Researcher: The target is a PIG-L family deacetylase from Pseudomonadota, possibly a single domain of it. Its site is a largely hydrophobic helical surface beside a loop rich in aromatic residues.

The target sequence is: MHIDSTSITGLQRNTQDPIALFLFAHQDDEFAVFQQILLELERGRRVVCLYLTSGVRQGADPSRRNAESLAVLSALGVALDDIHFAGQLLNIPDGKLQDHIAAAATWLAAVTIAWKDIASIYLMAWEGGHPDHDVLHAIGLQVFGVRGMGQRLRQFALYNGYRCPWLFFRVLSPLAANGPIESSPISWCNRLQFLRLSLGFPSQRTTWIGLFPFVLLHYLFSGKQELQCVSAERVLQPPHAGLLYYEKRNFSSWGTIESRLAQWRASLS

The starting minibinder is: SKKFTKKFKKFLEKYEDEKDDEKLLKKFEKFLKKTNELSPLQKAGLLFAANFFKLFKKEYKAMGINAMNFLKMPLMVVQ

Modeller: All structures and binding effects here are predicted by a model, and none is an experimental measurement. The binder has 79 residues, so every higher residue number belongs to the target. Binder helix 3 lies along the target's Ile209, Phe212, Leu217 and Phe221, while helix 4 reaches Phe214 and the loop around Phe168. Each candidate is compared with the parent sequence, the best design so far.

Researcher: In the binder, Met73 rests against the target's Phe168 and Phe214. What does M73V do?

Modeller: Predicted binding is about the same, so the substitution is not kept. Valine touches both rings, suggesting that a smaller hydrophobic side chain can do methionine's job here.

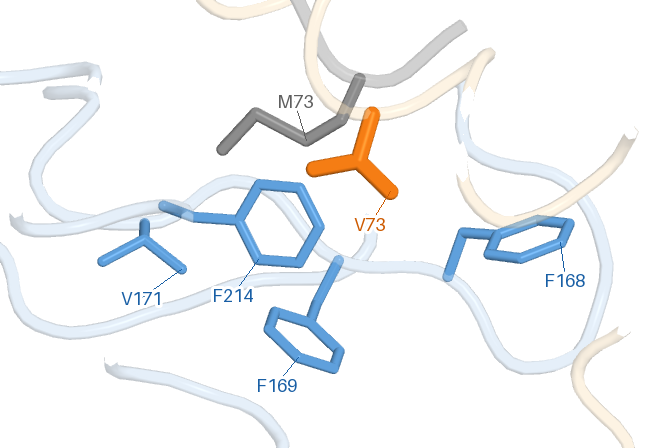
M73V is shown near target Phe168 and Phe214, with the old side chain gray, the new one orange and target residues blue. In every panel, a dashed line is a polar contact in that particular model; the text follows the consensus of the predictions, so the two can differ.

Researcher: Tyr60 lies against Ile209 and hydrogen bonds to its backbone. How does Y60L fare?

Modeller: The modelled interface deteriorates sharply, and the binder cannot be placed reliably. Leucine has no hydroxyl to make that bond, so this particular parent may depend on tyrosine's bond or its bulk.

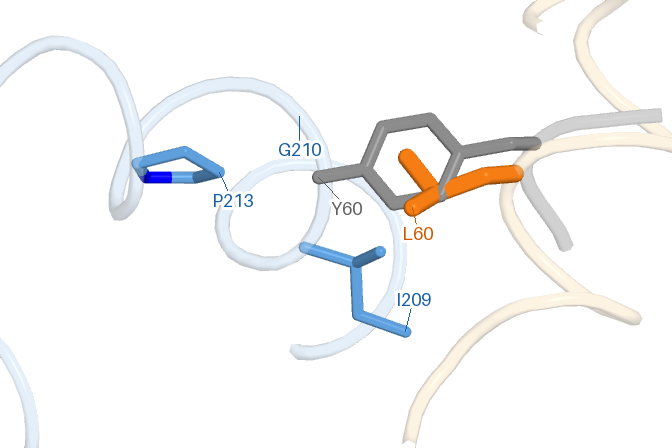
Y60L is shown beside target Ile209, Gly210 and Pro213.

Researcher: The terminal Gln79 only grazes Arg170. What about Q79Y?

Modeller: It is computed to be neutral, and the parent sequence stays. Tyrosine also just brushes Arg170, so this position probably contributes little.

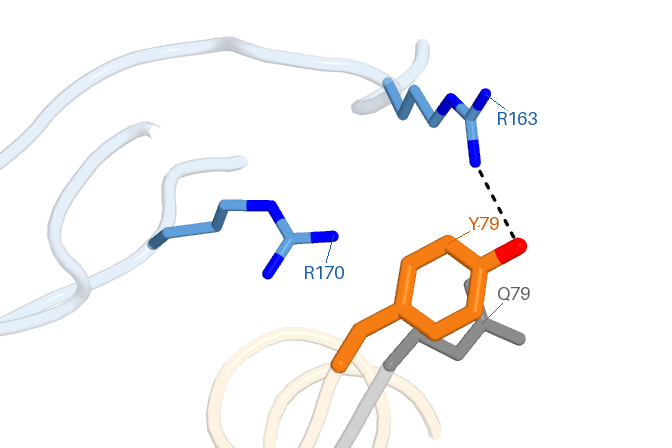
Q79Y is shown with target Arg163 and Arg170.

Researcher: Suppose Q79Y comes with G45M and M63L. Gly45 is in faint contact with Leu216, Leu217 and Leu220, and Met63 covers Thr206, Ile209 and Gly210.

Modeller: Predicted binding is far weaker, with no dependable bound arrangement. Q79Y alone is neutral, which points toward the other two. Methionine may crowd the space glycine leaves between the helices, but its effect cannot be separated from that of M63L.

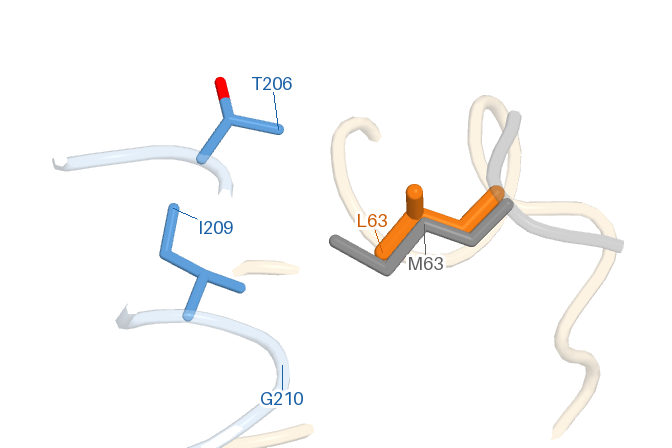
M63L is shown against target Thr206, Ile209 and Gly210.

Researcher: Back at Met73, on Phe168 and Phe214, what happens with M73Q?

Modeller: This is predicted to strengthen binding, and the candidate becomes the parent sequence. Glutamine keeps Phe214, touches Phe169 and hydrogen bonds to the Phe169 backbone. Nearby, the binder's Lys72, Pro74 and Val77 gain contacts, although Met76 loses its backbone bond to Arg170. The likely advantage is an amide that satisfies an exposed backbone group while the rest of the side chain still packs.

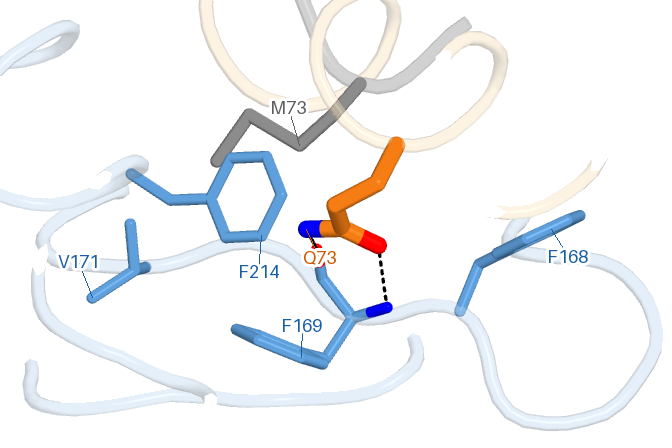
M73Q is shown among target Phe168, Phe169, Val171 and Phe214.

Researcher: Phe52 spans Ile209, Phe212 and Pro213. What does F52L give?

Modeller: It is computed to be strongly unfavorable. Leucine reaches only Pro213, and the binder's Phe48 also loses Phe212. The broad ring seems necessary to cover this patch.

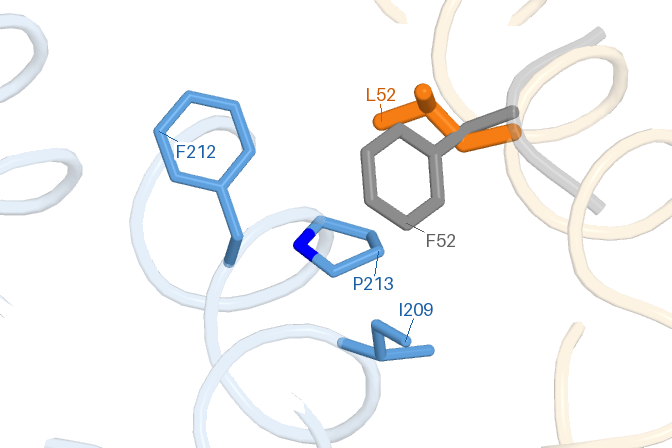
F52L is shown with target Ile209, Phe212 and Pro213.

Researcher: Consider Q42I, F56I and Y60M together. Gln42 touches Phe221, while Phe56 and Tyr60 meet Ile209, the tyrosine with its hydrogen bond.

Modeller: The combination is predicted to weaken binding greatly, and no trustworthy pose emerges. Removing two rings and a hydrogen bond around Ile209 may be too much, though no single substitution can be blamed.

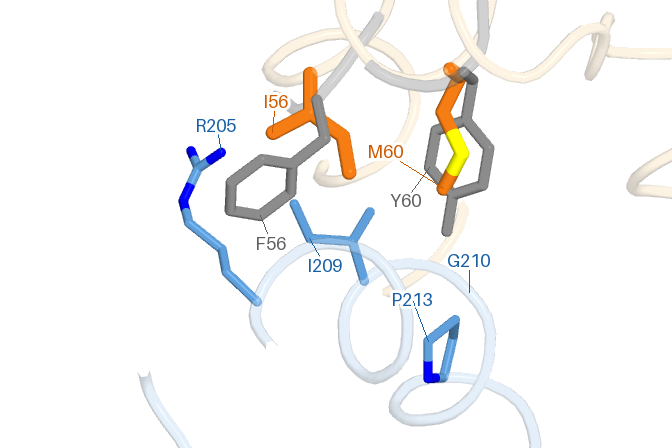
Y60M and F56I are shown near target Arg205, Ile209 and Pro213, with the variant laid onto the earlier design's pose.

Researcher: Val77 sits against Phe214, Leu217 and His218. How does V77A compare?

Modeller: Predicted binding is weaker, so valine stays. Alanine gives up those contacts and merely skims Phe221. It is probably too short to fill the space.

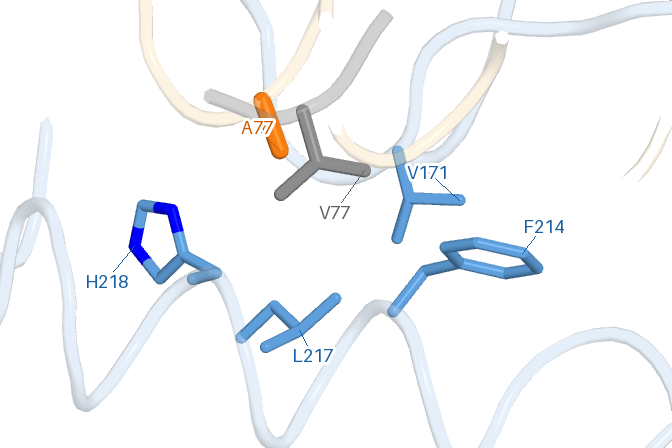
V77A is shown beside target Phe214, Leu217 and His218.

Researcher: Another candidate combines L41A, P74M and M76I. Leu41 contacts Trp188 and Leu220, Pro74 contacts Phe214 and Leu217, and Met76 contacts Cys164, Phe169 and Arg170. What is the result?

Modeller: The modelled interface improves greatly, and all three join M73Q in the parent sequence. Ala41 hardly reaches its old partners, Met74 rests on Leu217, and Ile76 meets Cys164, Phe168 and Arg170. Gln73 adds Phe168, Val77 trades His218 for Val171, and Val78 gains Leu217. Helix 4 may sit more snugly between the target's loop and helix, but the credit belongs to the set.

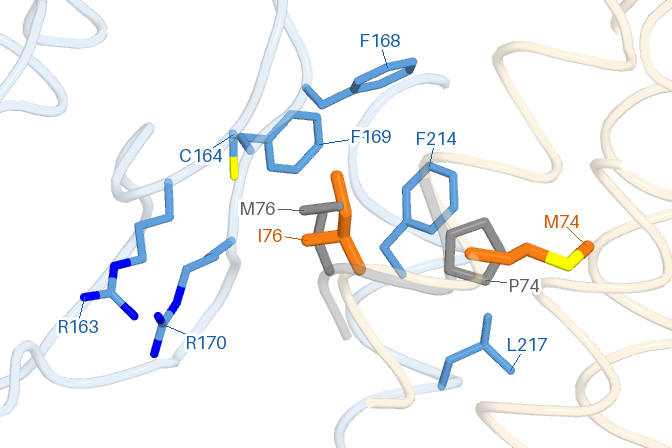
M76I and P74M are shown with target Cys164, Phe168, Arg170, Phe214 and Leu217.

Researcher: What about L46H, Y60F and Q73Y? Leu46 lies on Leu217 and Phe221, Tyr60 bonds to Ile209, and Gln73 bonds to Phe169 while touching Phe168 and Phe214.

Modeller: Together they are computed to be highly unfavorable. All three keep their packing partners, and Tyr73 bonds to the backbones of both Leu167 and Phe169, but Phe60 lacks the bond to Ile209. That loss, a polar histidine on a hydrophobic patch, or the contacts shed by the binder's Gln42, Val77 and Val78 could each contribute.

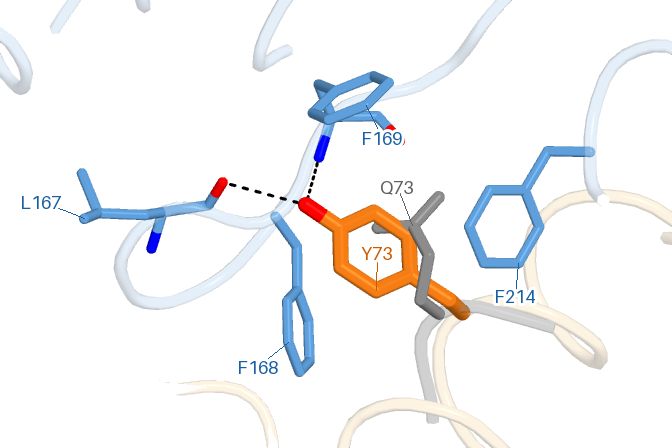
Q73Y is shown among target Leu167, Phe168, Phe169 and Phe214.

Researcher: In the current parent sequence, Tyr60 still touches Ile209 and bonds to its backbone. What does Y60L do here?

Modeller: This time predicted binding is essentially unchanged, and tyrosine is retained. Leucine packs against Ile209 without the hydrogen bond. The substitutions acquired since the start may hold the binder well enough to make that bond dispensable, so a result in one background need not transfer to another.

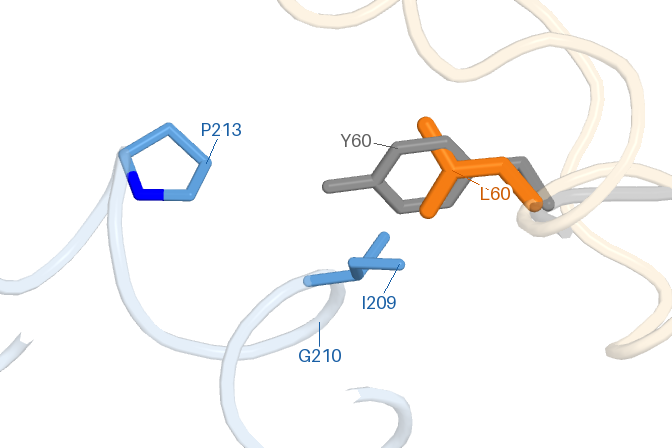
Y60L is shown near target Ile209, Gly210 and Pro213.

Researcher: Val78 touches Leu217 and Phe221. And V78L?

Modeller: The modelled interface is about as good as before, so the parent stands. Leucine keeps only Phe221, and its extra length appears to offer nothing.

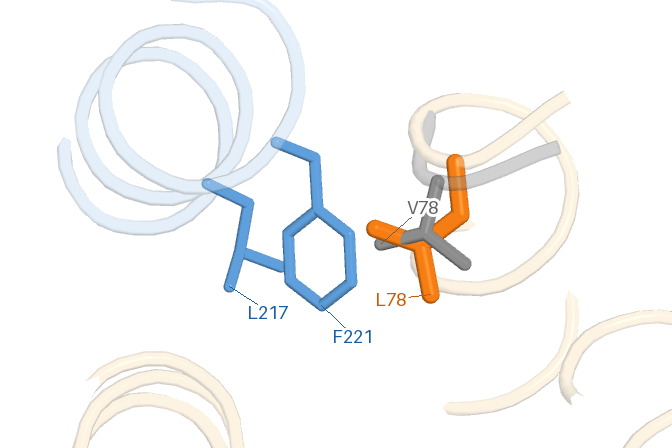
V78L is shown beside target Leu217 and Phe221.

Researcher: Phe56 leans on Ile209. How does F56L come out?

Modeller: It makes little difference to predicted binding and is not adopted. Leucine preserves the Ile209 contact, which suggests that a ring matters less here than at position 52.

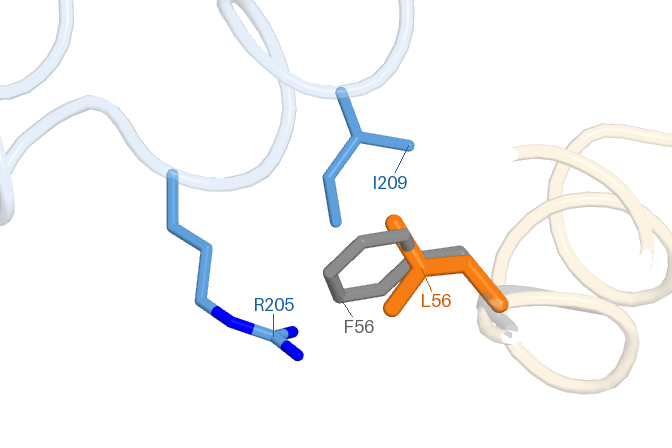
F56L is shown with target Arg205 and Ile209.

Researcher: Gln73 contacts Phe168, Phe169 and Phe214, with its bond to the Phe169 backbone. What follows from Q73V?

Modeller: That substitution is predicted to weaken binding. Valine still meets Phe168 and Phe214 but loses Phe169 and the bond, and several neighbors lose contacts with the target loop. Since valine earlier matches methionine, glutamine's edge over both plausibly comes from its hydrogen bond.

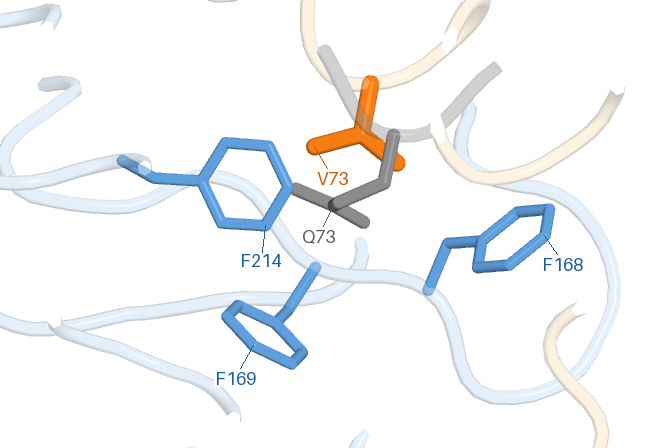
Q73V is shown against target Phe168, Phe169 and Phe214.

Researcher: Glu59 forms a salt bridge with Arg205 and touches Ile209. What is the effect of E59L?

Modeller: Predicted binding holds level, and the parent sequence is unchanged. Leucine keeps Ile209, while the salt bridge goes, as do Met63's contacts with Thr206 and Ile209. The charge pair may be worth little overall, as is common when water competes for both partners.

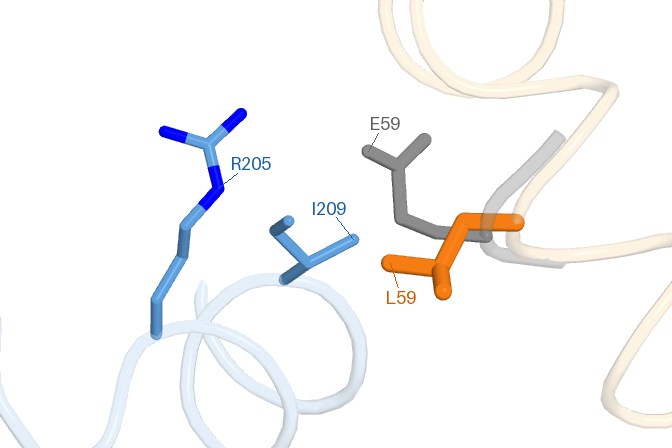
E59L is shown beside target Arg205 and Ile209.

Researcher: Take F48L, F56N and V77N together. Phe48 covers Phe212 and Leu216, Phe56 meets Ile209, and Val77 touches Val171, Phe214 and Leu217.

Modeller: The set is computed to be roughly neutral and is not carried forward. Leu48 only grazes Leu216, and Asn56 stays on Ile209. Asn77 keeps Phe214 and hydrogen bonds to the backbones of Phe169 and Val171, while Ile76 gains a backbone bond to Arg170. New bonds may offset lost packing, but the individual effects are unresolved.

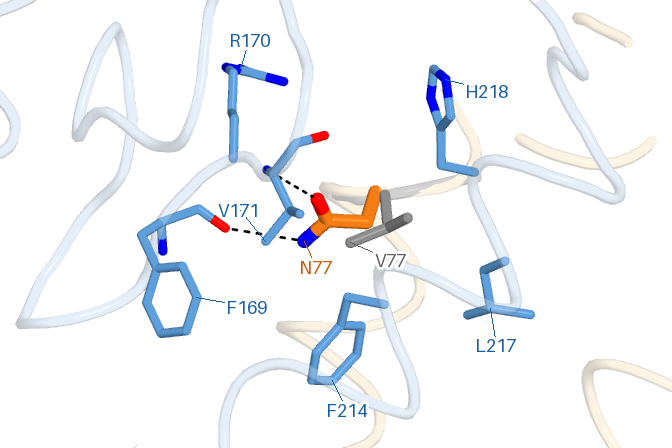
V77N is shown among target Phe169, Arg170, Val171 and Phe214.

Researcher: Asn69 rests on Trp166 and Phe168. What does N69Y change?

Modeller: The modelled interface neither improves nor deteriorates appreciably, so asparagine stays. Tyrosine touches Phe168 and bonds to its backbone but leaves Trp166, perhaps an even exchange.

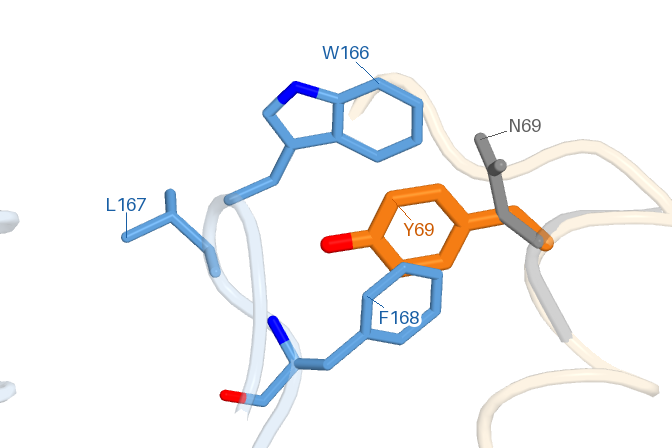
N69Y is shown with target Trp166, Leu167 and Phe168.

Researcher: Which design is best overall?

Modeller: It is the one carrying L41A, M73Q, P74M and M76I. Its predicted binding is far stronger than that of the starting design, and its interface is modelled with confidence.

Its sequence is: SKKFTKKFKKFLEKYEDEKDDEKLLKKFEKFLKKTNELSPAQKAGLLFAANFFKLFKKEYKAMGINAMNFLKQMLIVVQ

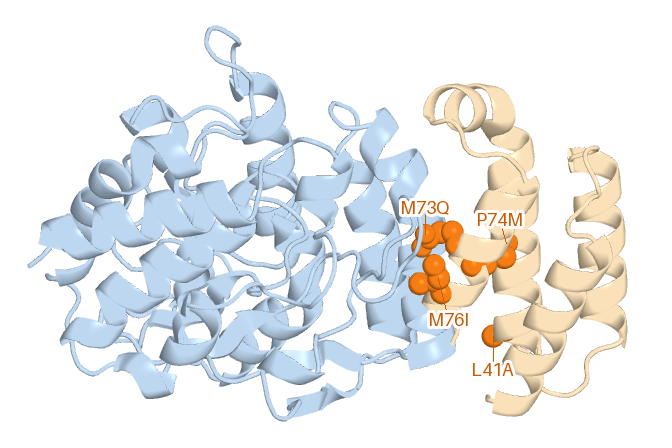
The final complex is shown with the target pale blue, the binder pale orange and the side chains that differ from the start as orange spheres.

Researcher: What does this target want from a binder?

Modeller: The predictions favor hydrophobic coverage of the target's helical surface, combined with a hydrogen bond to the backbone of its loop. On binder helix 3, that means the Phe52 ring across Ile209, Phe212 and Pro213. On helix 4, it means glutamine at 73 to bond with Phe169, and more than an alanine at 77. Ala41, Met74 and Ile76 are favored as a group.

Tyrosine is the safer choice at 60, although the final design tolerates leucine there. Positions 56, 59, 69, 78 and 79 each accept the single substitution tried, without predicted gain. The predictions argue against shrinking Phe52 or Val77 and against valine in place of Gln73. More tentatively, because they appear only in combinations, bulk at Gly45 and a polar side chain at Leu46 are also best avoided.